# Varying a minibinder against the exodeoxyribonuclease 7 small subunit

The starting design was an 82-residue minibinder set against the helices of the exodeoxyribonuclease 7 small subunit from *Chlamydia felis*. All structures and outcomes described here were computed, not measured.

Target sequence: MEEIPFENAMERLEEIVDLMNQPSTSLDSSLKLYEEADALMRICESRIRKAEDRVRELSERRNETLLSEEESFAH

Starting design: MSELEKVIAEIKKLPGNEAALEVAEEVKEAQEKAAGDPEHAEEIARIAVEVLKMHRDRLRLYDEIHQILEKNHGIKVGGLNQ

Predicted starting complex, target first:
């Protein structure tokens, strides 16, 4: 439960949207669904931040390698 | 229009997009630094598109959930989750 993949969290969020759209959904049920959605959104934010960090790491590592080769060539 | 430019345009239409647009700006800067290595620049763009699509999809669903609460129950949530 703690490490729900981003895709699974998004699937549940889509289900929550569908449930909240049903005309029979009471206010109490909608607020409970919203509380679950808010928790899922925090999980999604955490996953996105980790993906951002990995992109930054990849970009920096590649640039360092290129710069090292360029200096060698200049000699 | 590139896929990267397309997803950024979609994000600009969504509320709460500040963090996603900051990432988009960082990606543009990284692509400029990689201009001398087109393969590296393309790799950055491809992975960045995946990350930005995650932002877009999250923002769309969050906005939709808030709209449903307002439409069906008269609850405005904009100040609660920003």
């Amino acid at each position: 439960m703690e490490e729900i993949p981003f895709e699974n969290a998004m699937e549940r969020l889509e289900e929550i949207v569908d449930l909240m759209n049903q005309p029979s959904t009471s206010l109490d049920s909608s607020l409970k669904l919203y509380e679950e959605a808010d928790a899922l959104m925090r999980i999604c934010e955490s996953r996105i931040r980790k993906a951002e960090d990995r992109v930054r790491e990849l970009s920096e590592r590649r640039n360092e390698t290129l710069l090292s080769e360029e200096e060698s060539f200049a000699h | 229009m590139s896929e990267l430019e397309k997803v950024i345009a979609e994000i600009k239409k969504l509320p709460g997009n500040e963090a996603a647009l900051e990432v988009a700006e960082e990606v543009k800067e990284a692509q400029e630094k990689a201009a001398g290595d087109p393969e590296h620049a393309e790799e950055i763009a491809r992975i960045a598109v995946e990350v930005l699509k995650m932002h877009r999809d999250r923002l769309r669903l969050y906005d939709e959930i808030h709209q449903i609460l307002e439409k069906n129950h008269g609850i405005k949530v904009g100040g609660l989750n920003q």

The binder's third helix supplied most of the interface. Binder Ile47, Val51 and Met54 met target Val55, Ala51, Ile48 and Phe6, while binder Arg58 lay across target Met41, Cys44 and Ile48 and formed a salt bridge with target Glu45. Farther along, binder Ile65, Ile68 and Leu69 covered a patch made of target Val17, Met20 and Tyr34. From the binder's second helix, Val23 touched target Glu52 and Glu26 paired with target Arg56.

## Mutant 1: binder positions 19 and 62

With lysine in place of Ala19 and threonine in place of Tyr62, the predicted affinity held steady. Threonine kept the contact with target Met41 but lost the tyrosine's hydrogen bond to target Asp38. Lysine, where alanine had made no lasting contact, formed a salt bridge with target Glu52 but approached the like-charged target Arg56. These effects may have cancelled, and the starting design remained the current lead.

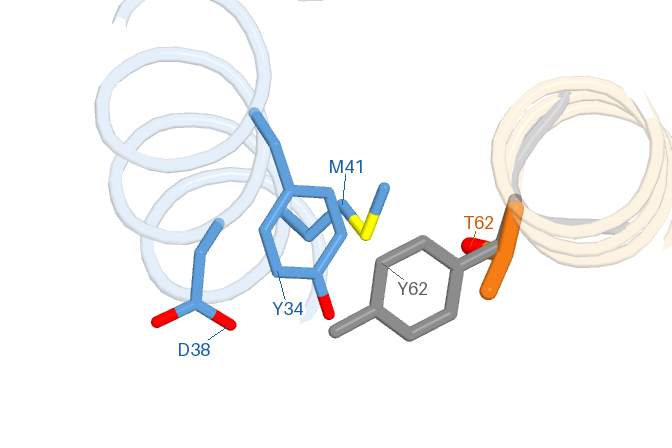
Threonine (orange) in place of binder Tyr62 (gray), with target Tyr34, Asp38 and Met41 (blue). Here and below, any dashes link polar atoms that lie close in one sampled model; the text counts only contacts that most of the models share.

## Mutant 2: binder positions 68 and 73

For alanine in place of Ile68 and phenylalanine in place of His73, the modelled binding outcome was a wash. Alanine lost target Val17 and only grazed target Met20 and Asn21. Phenylalanine gave up a hydrogen bond to target Ser30 but rested against target Ser26, Leu27 and Ser30, perhaps in compensation. Neither mutation was kept.

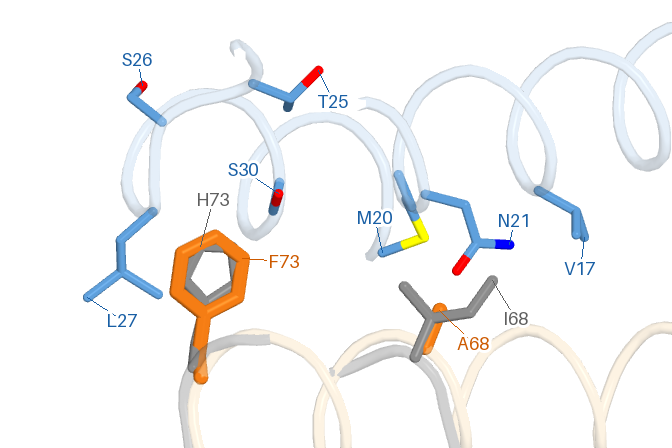
Phenylalanine in place of binder His73 and alanine in place of Ile68, with target Val17, Met20, Leu27 and Ser30.

## Mutant 3: binder positions 40, 73 and 77

Introducing tyrosine in place of His40, valine in place of His73 and methionine in place of Val77 gave no real shift in predicted binding. Histidine 40 had leaned on target Arg62, whereas tyrosine hydrogen-bonded to the backbone of target Arg61 and Arg62. Losses elsewhere may have offset this: Val73 scarcely reached target Leu27 and could not bond to target Ser30, and Met77 left target Tyr34. The current lead stood.

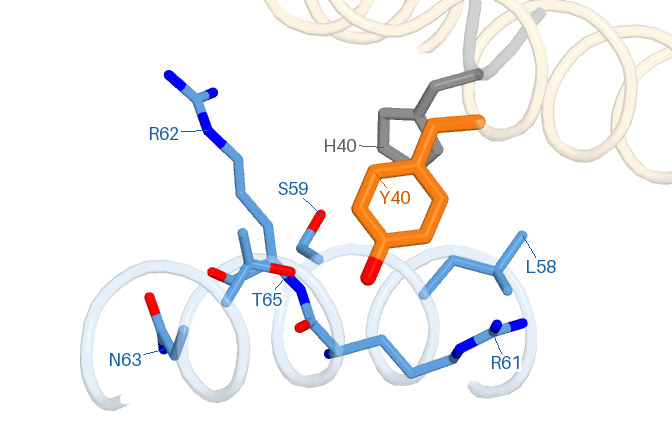
Tyrosine in place of binder His40, with target Leu58, Arg61 and Arg62.

## Mutant 4: binder positions 19 and 58

Lysine in place of Ala19 with serine in place of Arg58 seemed unfavorable to predicted binding, and the pair was dropped. Serine still touched target Met41 and Cys44 but lost target Ile48 and the salt bridge to target Glu45. This time the lysine had no acidic partner and sat near target Arg49. The lost contacts, the charge repulsion or both could have been responsible.

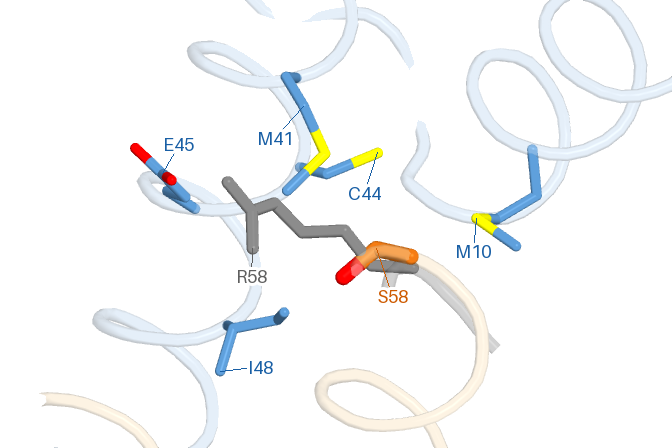
Serine in place of binder Arg58, with target Met41, Cys44, Glu45 and Ile48.

## Mutant 5: binder positions 54, 58 and 61

With isoleucine in place of Met54, phenylalanine in place of Arg58 and alanine in place of Leu61, the computed affinity declined. Isoleucine retained target Phe6 and Ile48. Phenylalanine covered the arginine's surface and reached target Met10, but could form no salt bridge. Alanine lost the leucine's contacts with target Met10 and Glu14, plausibly leaving a gap. No single cause could be separated, and the mutant was set aside.

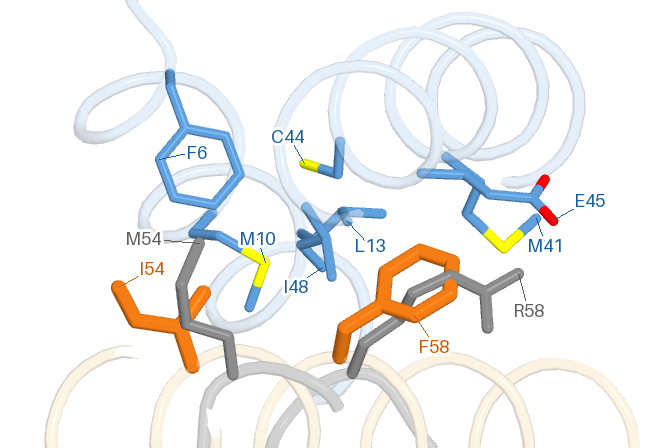
Phenylalanine in place of binder Arg58 and isoleucine in place of Met54, with target Phe6, Met10, Glu45 and Ile48.

## Mutant 6: binder positions 66 and 81

Against the current lead, glutamate in place of His66 with serine in place of Asn81 came out about even in predicted binding and was not kept. Glutamate lost both the hydrogen bond and the packing with target Tyr34, suggesting that the histidine contributed little. Position 81, in a binder loop, had no stable target contact before or after.

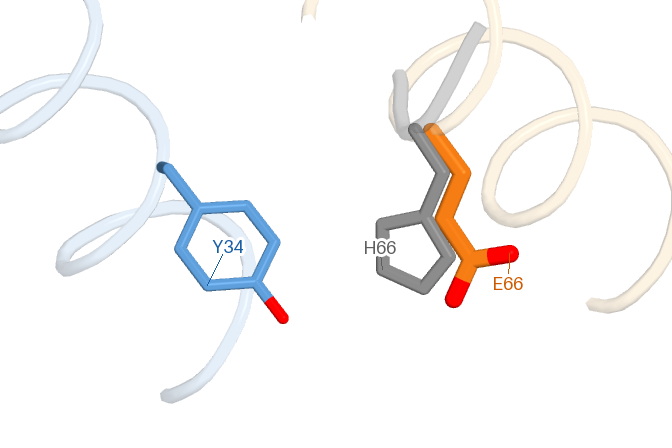
Glutamate in place of binder His66, with target Tyr34.

## Mutant 7: binder positions 58 and 73

Introducing leucine in place of Arg58 and phenylalanine in place of His73 left modelled binding much as it was. Leucine preserved the packing against target Met41, Cys44, Glu45 and Ile48 without the salt bridge, which therefore appeared dispensable. Phenylalanine again traded the hydrogen bond to target Ser30 for broader contact. The current lead was unchanged.

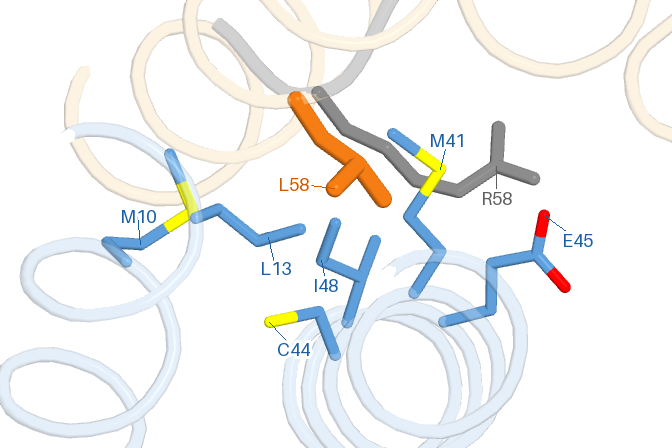
Leucine in place of binder Arg58, with target Met41, Cys44, Glu45 and Ile48.

## Mutant 8: binder positions 62 and 66

Isoleucine in place of Tyr62 with asparagine in place of His66 seemed inconsequential for predicted binding, and neither was retained. Isoleucine stayed against target Met41, while asparagine only brushed target Tyr34. The hydrogen bonds from these positions to target Asp38 and Tyr34 both disappeared. Such bonds often add little when water can satisfy the same groups.

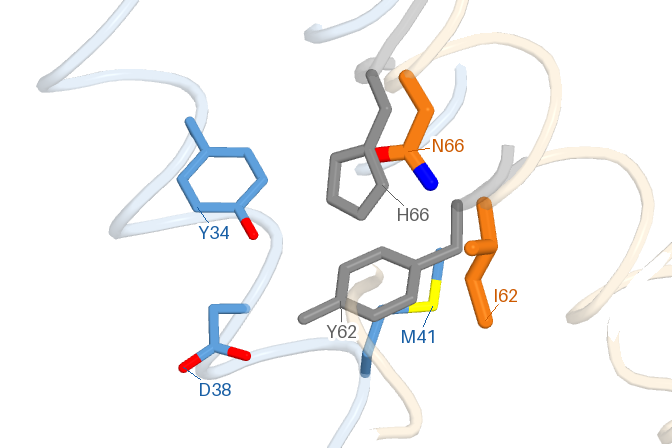
Isoleucine in place of binder Tyr62 and asparagine in place of His66, with target Tyr34, Asp38 and Met41.

## Mutant 9: binder positions 34 and 61

With serine in place of Ala34 and valine in place of Leu61, the predicted affinity improved slightly, and this mutant became the current lead. Valine kept target Met10 and exchanged target Glu14 for target Leu13 and Met41, a more hydrophobic setting that may have suited it. Binder position 34 made no lasting target contact in either form, although an indirect effect remained possible.

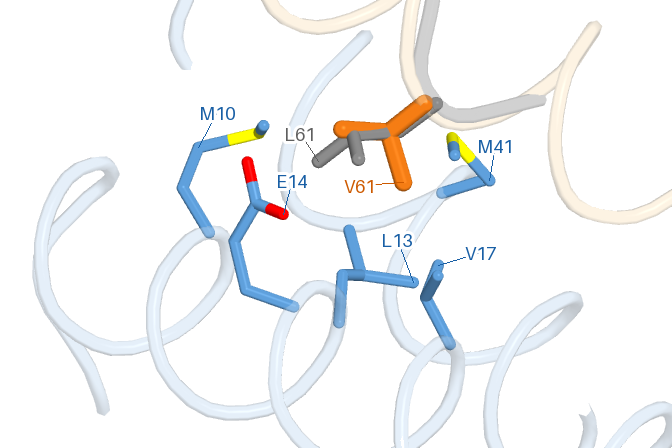
Valine in place of binder Leu61, with target Met10, Leu13, Glu14 and Met41.

## Mutant 10: binder positions 23 and 73

For tyrosine in place of both Val23 and His73, the computed binding outcome was a gain, and both were carried forward. Tyr23 lay against target Glu52, as valine had. Tyr73 preserved the contact with target Leu27 and the hydrogen bond to target Ser30, and added a bond to the backbone of target Thr25. Its hydroxyl thus offered something phenylalanine could not, though the gain could not be assigned to either tyrosine alone.

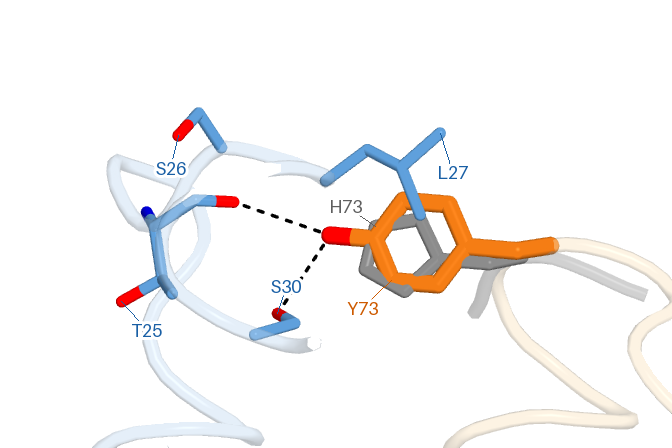
Tyrosine in place of binder His73, with target Thr25, Leu27 and Ser30.

## Mutant 11: binder position 61

Restoring leucine in place of Val61 produced no appreciable shift in expected binding, so valine stayed. Leucine kept target Met10 and touched target Glu14 instead of Leu13. Either aliphatic residue apparently served, which cautioned against crediting valine alone for the slight gain in mutant 9.

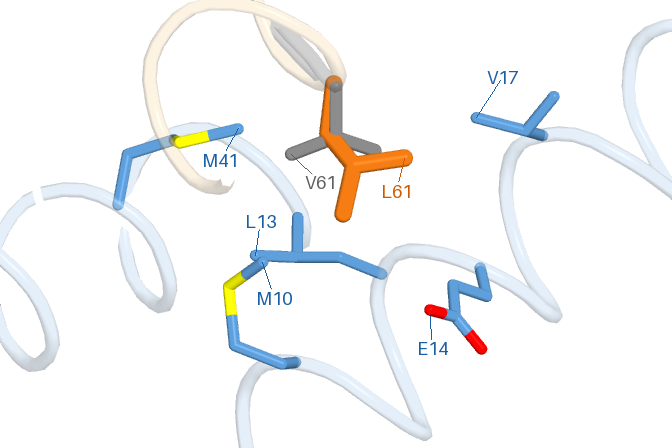
Leucine in place of binder Val61, with target Met10, Leu13 and Glu14.

## Mutant 12: binder position 23

Phenylalanine in place of Tyr23 was favorable to predicted binding and entered the current lead. The ring remained against target Glu52 and now also met target Val55. Because this mutation came alone, the gain belonged to it. Removing the hydroxyl may have let the ring settle onto nonpolar surface.

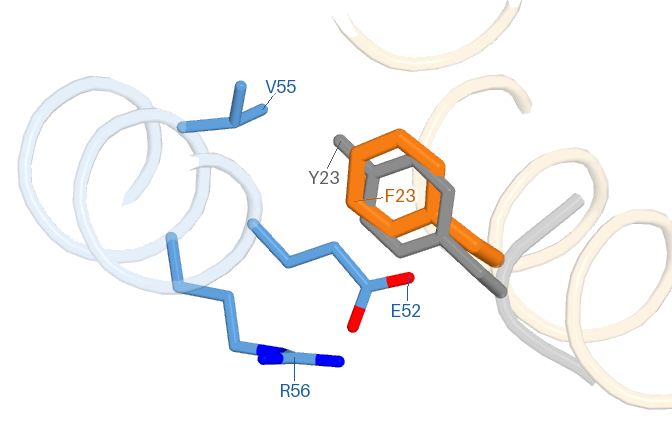
Phenylalanine in place of binder Tyr23, with target Glu52, Val55 and Arg56.

## Mutant 13: binder positions 54, 55 and 58

With isoleucine in place of Met54, tyrosine in place of His55 and leucine in place of Arg58, the modelled affinity fell sharply, and the mutant was discarded. Isoleucine kept target Phe6 and Ile48 but lost target Arg47 and Ala51. Tyrosine hydrogen-bonded to target Arg49 instead of Glu52, and leucine reached only target Met41 and Cys44. Since Leu58 had been tolerated in mutant 7, the likelier causes were the other two mutations or the combined reshaping of neighboring positions.

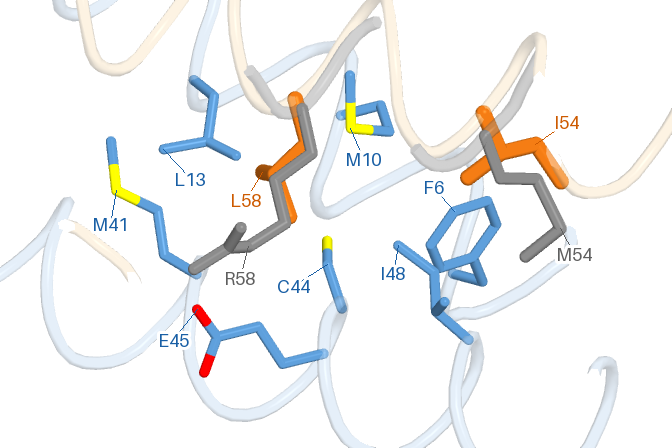
Leucine in place of binder Arg58 and isoleucine in place of Met54, with target Phe6, Met41, Cys44 and Ile48.

## Mutant 14: binder positions 47, 58 and 61

For alanine in place of Ile47, serine in place of Arg58 and leucine in place of Val61, the predicted binding outcome was a gain over the current lead, and all three were kept. Alanine largely withdrew from target Val55 and Leu58, and serine again lost target Glu45 and Ile48. Leucine held target Met10 and Leu13 while exchanging target Met41 for Glu14. Although binder Ile65 newly reached target Ile16, the contacts did not readily explain the gain. The contrast with mutant 4 suggested that serine's accompanying residues mattered.

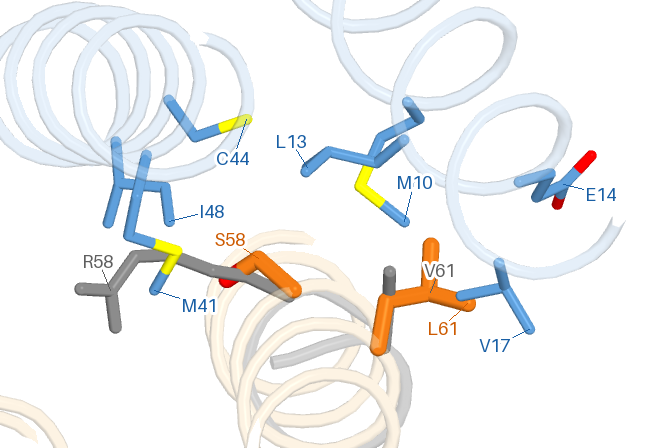
Serine in place of binder Arg58 and leucine in place of Val61, with target Met10, Leu13, Met41 and Cys44.

## The final design

Mutant 14 was the best overall, with a confidently modelled interface and far better predicted binding than the start. It differed from the starting binder in carrying Phe23, Ser34, Ala47, Ser58 and Tyr73.

Final design: MSELEKVIAEIKKLPGNEAALEFAEEVKEAQEKSAGDPEHAEEIARAAVEVLKMHRDSLRLYDEIHQILEKNYGIKVGGLNQ

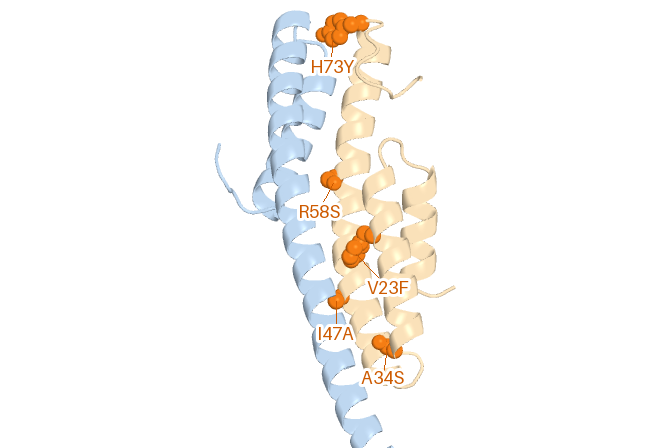
The final complex, with the target pale blue, the binder pale orange and the side chains that differ from the start as orange spheres.

## What this target wants from a binder

The predictions favored a long helix with a largely hydrophobic face. Binder Met54 covered target Phe6, Ile48 and Ala51, and leucine or valine at binder position 61 met target Met10. Binder Ile65 and Leu69 covered target Met20 and Tyr34, though neither was varied. Aromatic residues were favored toward both ends of the interface: phenylalanine at binder position 23 against target Glu52 and Val55 and, less certainly, tyrosine at 73 bonding to target Thr25 and Ser30.

The hydrogen bonds from binder positions 62 and 66 and the salt bridge from 58 appeared optional, and small residues could serve at 47 and 58. The predictions disfavored combinations that reshaped the middle of the helix, namely Ile54 with Phe58 and Ala61, or especially with Tyr55 and Leu58. They also disfavored binder Lys19 with Ser58, a pairing that left the lysine beside a target arginine with no acidic partner.